Scientist: The target is a helicase-associated domain-containing protein from Sinomonas, possibly just one domain of it. Its site combines helices and loops, and the binder is a nanobody.

Target sequence: MDEFMRRVLSRQITDISDAPQANDDAFLASVEGLRNFLSAKGRAPEAFCPDSEEALMGRWLELQKGHARSGTLCEQRRSVLEEILGPDWSIA

Starting nanobody: QVQLVESGGSLVQPGGSLRLSCAASGRPVSSLVTGWFRQAPGKEREFVAAIFGRRGLTNYADSAKGRFTLSRDNTKNTVYLQMNSLKPDDTAVYYCAAGSNSLRIREASGYDYWGQGTQVTVSS

Folding the sequences together gives this model.
Amino acid sequence: MDEFMRRVLSRQITDISDAPQANDDAFLASVEGLRNFLSAKGRAPEAFCPDSEEALMGRWLELQKGHARSGTLCEQRRSVLEEILGPDWSIA
Amino acid sequence: QVQLVESGGSLVQPGGSLRLSCAASGRPVSSLVTGWFRQAPGKEREFVAAIFGRRGLTNYADSAKGRFTLSRDNTKNTVYLQMNSLKPDDTAVYYCAAGSNSLRIREASGYDYWGQGTQVTVSS
């Protein structure tokens, strides 16, 4: 088995391993909350407001914008957010 | 660059129906936020409805809920506003607008591209 095949098998095992599924589930749950908020309110949630649930969602979104700007948001997560928010969501 | 052309505005009687079209060019409507605004004579431009996201999520002004329906045809790159149970208060120029994100769907300032408008008149 050559080095190429060894690397392919290693990547498949790593991709199958216990990656942090709880983190992916939490991210997708936050995205669903954002989707519902946008549909109901027609605007992004505000990070500084009296409603504590909205404020948490708004701060979470600001963190995602920061990660996108600094290049630390993985492509899978960027694609999911772009699907809802459009391509220029992190610049605004 | 995105261009928007509205059509379908007409004179209708109260209780009537009308379908407005907004044909987009330059970018797929599935990647845009598309909104409808209206402006009656002497009044400020106001939000009517918007469609956004790849799933075609919608948001409606209270005045439109239950009477107006947005839809999107990606193959024709066109957004439709079906208006039912029209009232004289719906008389306005209707504008199609498009933007690149859904952060401020109900605000005109959230949209970068605007059509020329189409006149809807509801009178007995």

Colleague: Every structure and binding outcome here is computed by a predictive model, not measured. Numbering runs sequentially along each chain, and each variant is compared with the parent sequence, the best design so far.

Scientist: What does S100H+L103I do in the binder's CDR3 loop?

Colleague: It is predicted to destabilize the complex greatly. Binder S100 hydrogen-bonds to target D88, which histidine only grazes. Isoleucine at 103 keeps the backbone hydrogen bond to target A44 but loses contact with target K65. Either loss could matter.

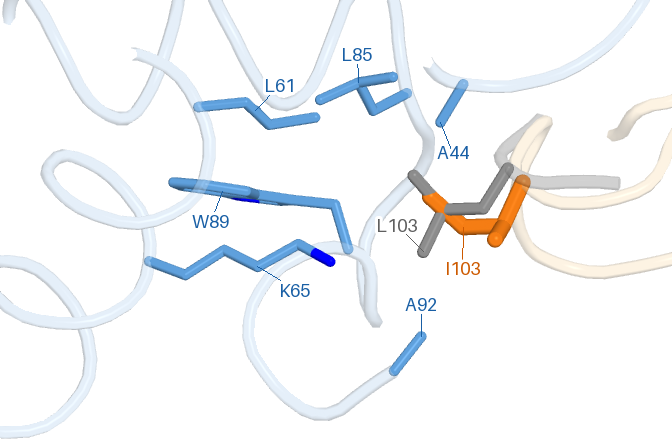
L103I near target A44, K65 and L85, with the old side chain gray, the new one orange and target residues blue. Here and below, any dashes link polar atoms that lie close in one sampled model; some don't hold up in repeat predictions, and the text doesn't count them.

Scientist: And R54H+N101R, spanning CDR2 and CDR3?

Colleague: That variant comes out far behind in the prediction. In the parent sequence, R54 has a backbone hydrogen bond with target E83, while N101 lightly brushes the target around D88. The variant cannot be placed reliably, so its contacts offer no explanation.

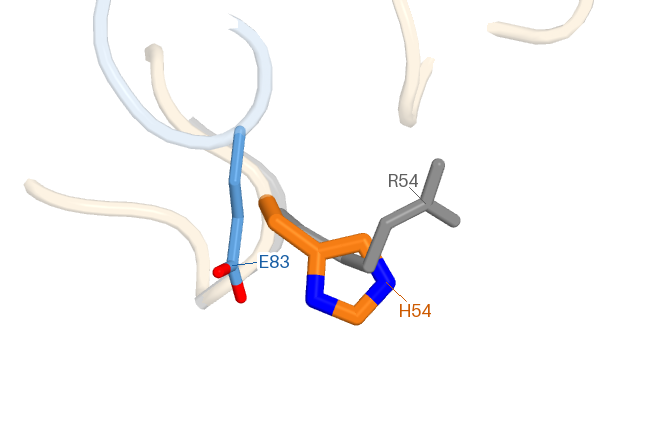
R54H beside target E83, with the variant laid onto the earlier pose.

Scientist: What about N59P+N101D, in the same loops?

Colleague: The modelled interaction gets much weaker. Binder N59 donates a hydrogen bond to the backbone of target S39 and rests against target G42. Proline cannot donate that bond, but with two mutations and no dependable pose, this is only a possible cause.

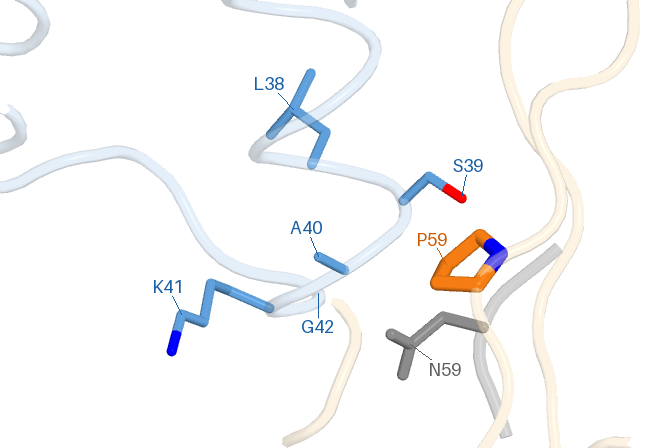
N59P beside target L38 through G42.

Scientist: How does F52I fare in CDR2?

Colleague: It is predicted to impair binding severely. Binder F52 lies against target L38, and with isoleucine the binding position becomes uncertain. Both are hydrophobic, so the ring's size or flat shape probably matters.

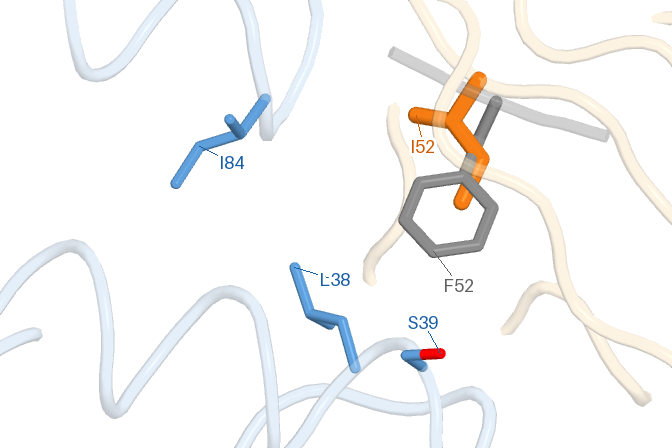
F52I near target L38, S39 and I84.

Scientist: What happens with S100R+I105V in CDR3?

Colleague: The pair is predicted to stabilize the complex, and this variant becomes the parent sequence. Arginine replaces serine's hydrogen bond to the acidic target D88 with a salt bridge. Valine preserves the packing and backbone bond with target G42, and binder T58 gains a backbone hydrogen bond to target S39. The charge pairing is a plausible cause, though this variant does not isolate it.

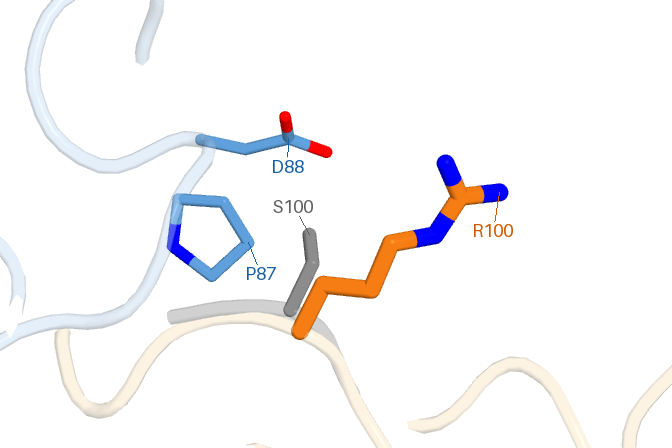
S100R beside target P87 and D88.

Scientist: And F52H+G53F in CDR2?

Colleague: Predicted binding is much weaker, with no trustworthy pose. A smaller, polar ring replaces the one against target L38, and a bulky residue replaces a glycine that skims target E83 and I84. Lost packing or crowding could be responsible.

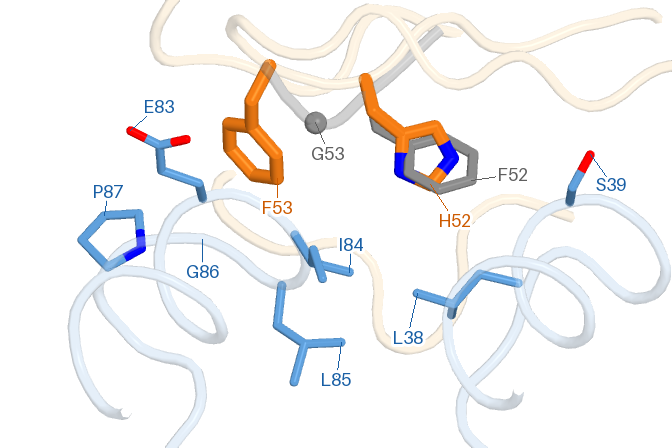
F52H and G53F near target L38, E83 and I84.

Scientist: What does G53N+R100K do?

Colleague: It falls far behind in the prediction. Asparagine gains packing against target I84, but lysine touches target D88 without arginine's salt bridge, and binder R55 loses a bridge to target E32. Keeping a positive charge does not guarantee keeping the pairing, though either mutation could be at fault.

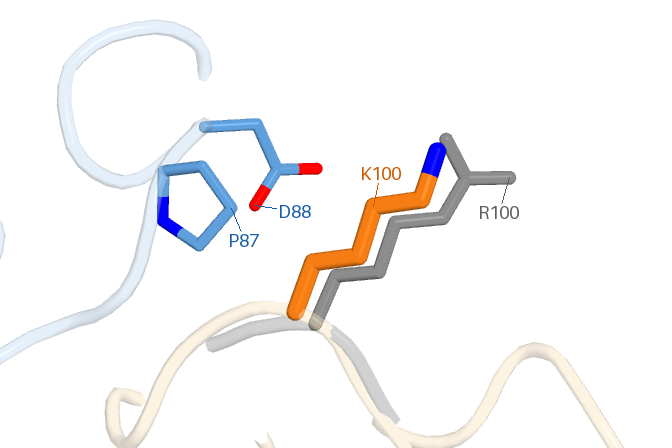
R100K beside target P87 and D88.

Scientist: Where does F52Q+R54K, in CDR2, come out?

Colleague: It is predicted to destabilize the complex severely. In the parent sequence, F52 covers target L38, while R54 meets target E83 through packing, a backbone hydrogen bond and a salt bridge. Lysine keeps the charge, whereas polar glutamine removes the hydrophobic ring. That loss would fit the F52I result, but the variant's placement is too uncertain to show which contacts survive.

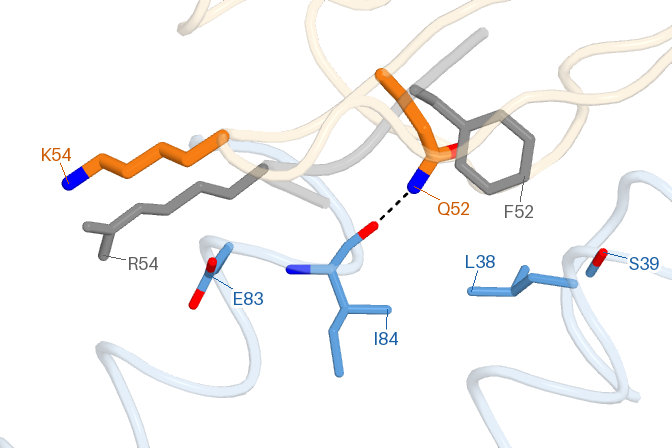
F52Q and R54K near target L38, S39, E83 and I84.

Scientist: How about S102A in CDR3?

Colleague: The modelled interaction gets stronger, so A102 joins the parent sequence. Alanine gives up serine's hydrogen bond to the backbone of target I84, keeps the backbone bond with target L85 and now nestles against that leucine. Binder R100 adds packing with target P87 and a backbone bond to target D88, while binder T58 loses its bond. A small nonpolar group seems to seat this loop better.

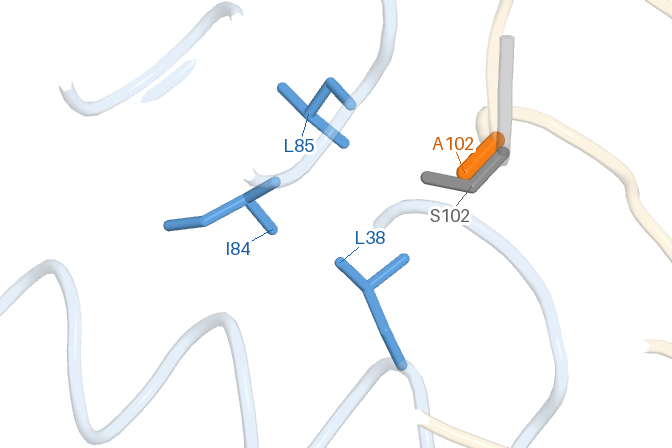
S102A near target L38, I84 and L85.

Scientist: What about the reversion R100S?

Colleague: It is predicted to impair binding. Serine still touches target P87 and hydrogen-bonds to target D88, and binder L103 even gains contacts with target L61 and L85, but the salt bridge is gone. This isolates arginine's advantage, which probably comes from that bridge.

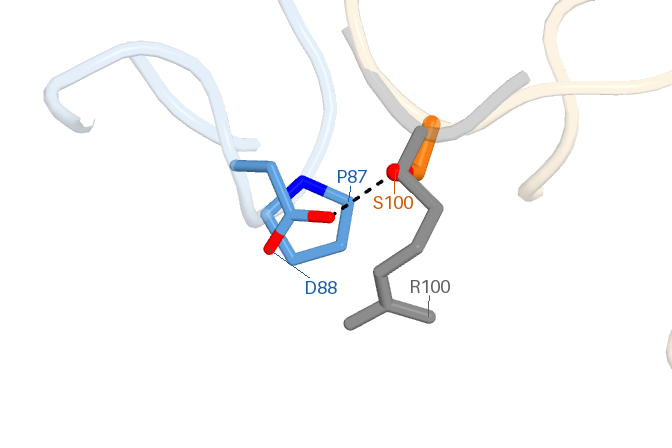
R100S beside target P87 and D88.

Scientist: And R54K+A108E, in CDR2 and CDR3?

Colleague: The prediction is essentially unchanged, so the parent sequence stays. Lysine retains the packing and backbone bond with target E83 and adds a salt bridge that R54 lacks in the current parent sequence, without evident net benefit. Binder position 108 has no persistent target contact either way.

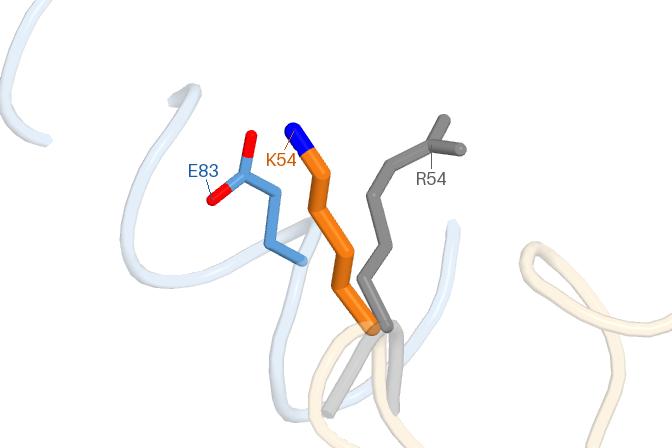
R54K beside target E83.

Scientist: What comes of G99A+G110S in CDR3?

Colleague: This variant comes out ahead in the prediction, and both mutations carry forward. Neither position steadily touches the target before or after, so contacts do not explain the gain. Replacing flexible glycines might help the loop hold its shape.

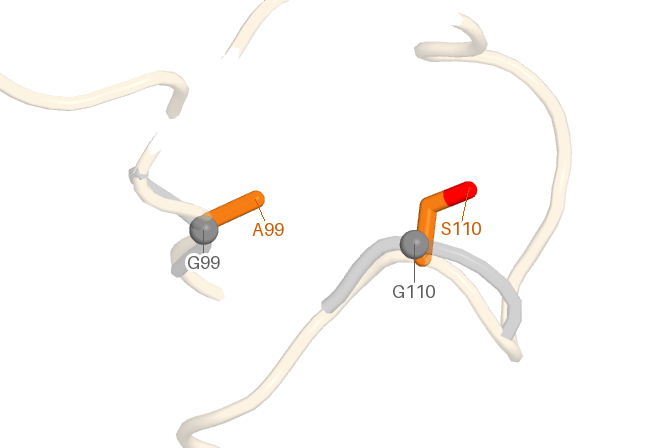
G99A and G110S, with no target residue close enough to draw.

Scientist: How does L103W fare?

Colleague: It is predicted to destabilize the complex. Tryptophan keeps the backbone bond with target A44 and adds packing against target A44, K65, L85 and W89. Binder N101 and R104 gain contacts too. However, binder R100 loses its packing and backbone bond with target D88, and binder A102 loses its packing with target L85. The large ring may gain its contacts by unseating its neighbours.

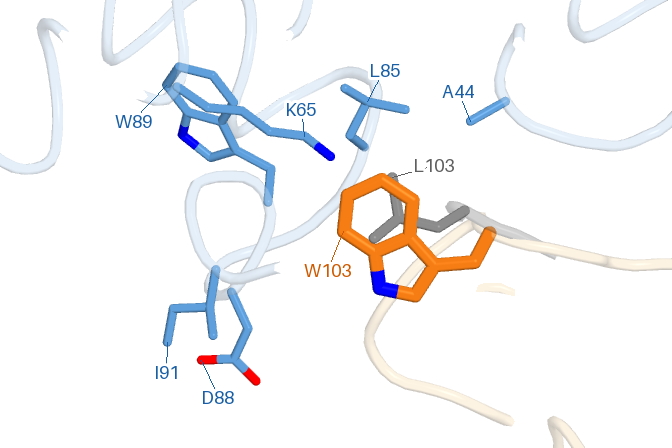
L103W among target A44, K65, L85 and W89.

Scientist: What about G53H+L57F in CDR2?

Colleague: The modelled interaction weakens sharply, and no reliable arrangement emerges. Binder G53 sits close to target E83 and I84, and binder L57 leans on target R35. Both mutations add bulk, so crowding is conceivable.

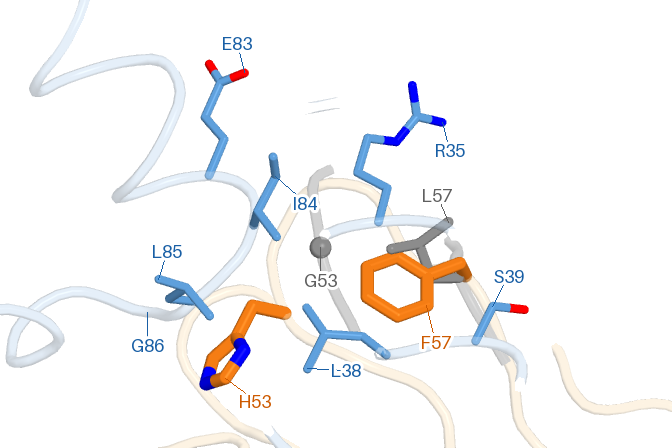
G53H and L57F near target R35, E83 and I84.

Scientist: And R106G in CDR3?

Colleague: It comes out behind in the prediction. Arginine rests against target G42, which glycine hardly reaches. Lost packing or a more flexible loop could account for that.

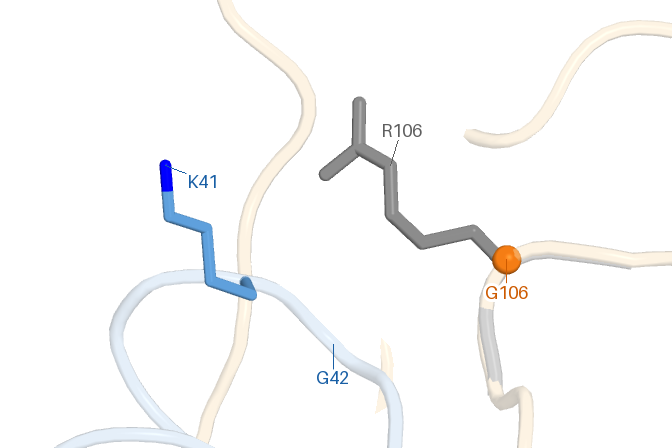
R106G beside target K41 and G42.

Scientist: What does V33A+R55E do, in CDR1 and CDR2?

Colleague: It is predicted to improve binding, and both mutations are kept. Binder R55 forms a salt bridge with target E32 but also presses against the positively charged target R35. Glutamate trades that arrangement for a bridge with R35, plausibly turning repulsion into attraction. Binder position 33 makes no lasting target contact, though an indirect contribution remains possible.

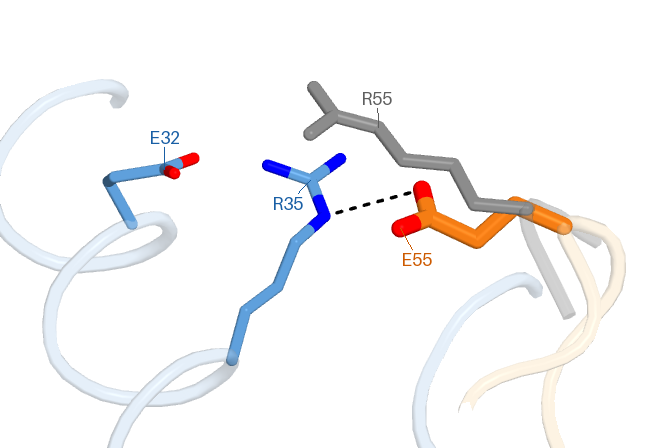
R55E near target E32 and R35.

Scientist: Which design is best overall?

Colleague: The one carrying V33A+R55E+G99A+S100R+S102A+I105V+G110S, which is far ahead of the start in the prediction and has a confidently modelled interface.

Final nanobody: QVQLVESGGSLVQPGGSLRLSCAASGRPVSSLATGWFRQAPGKEREFVAAIFGREGLTNYADSAKGRFTLSRDNTKNTVYLQMNSLKPDDTAVYYCAAARNALRVREASSYDYWGQGTQVTVSS

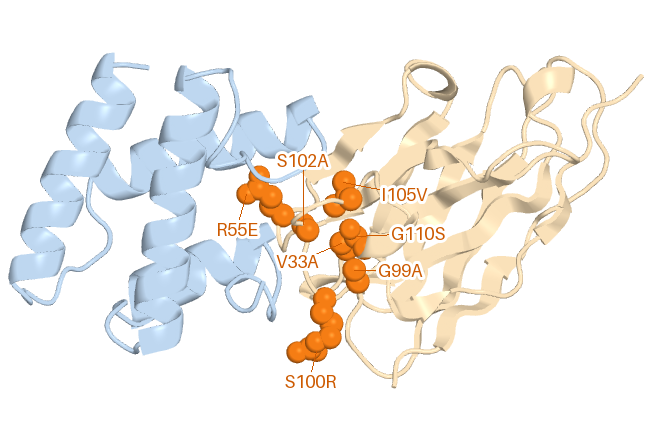
The whole final complex, with the target pale blue, the binder pale orange and side chains that differ from the start as orange spheres.

Scientist: So what does this target want from a binder?

Colleague: The predictions favor a CDR3 whose A102, L103 and V105 make backbone hydrogen bonds with target L85, A44 and G42, respectively. Opposite charges surround it: binder R100 with target D88, binder E55 with target R35, binder R54 with target E83, and binder R104, never varied, with target E46.

Single mutations support phenylalanine at binder position 52, small nonpolar alanine at 102, leucine over tryptophan at 103, and arginine at 100 and 106. Paired mutations more tentatively favor keeping binder G53 and N59, and replacing the glycines at 99 and 110. The predictions argue against losing the phenyl ring beside target L38, and against adding bulk at the expense of neighbouring contacts.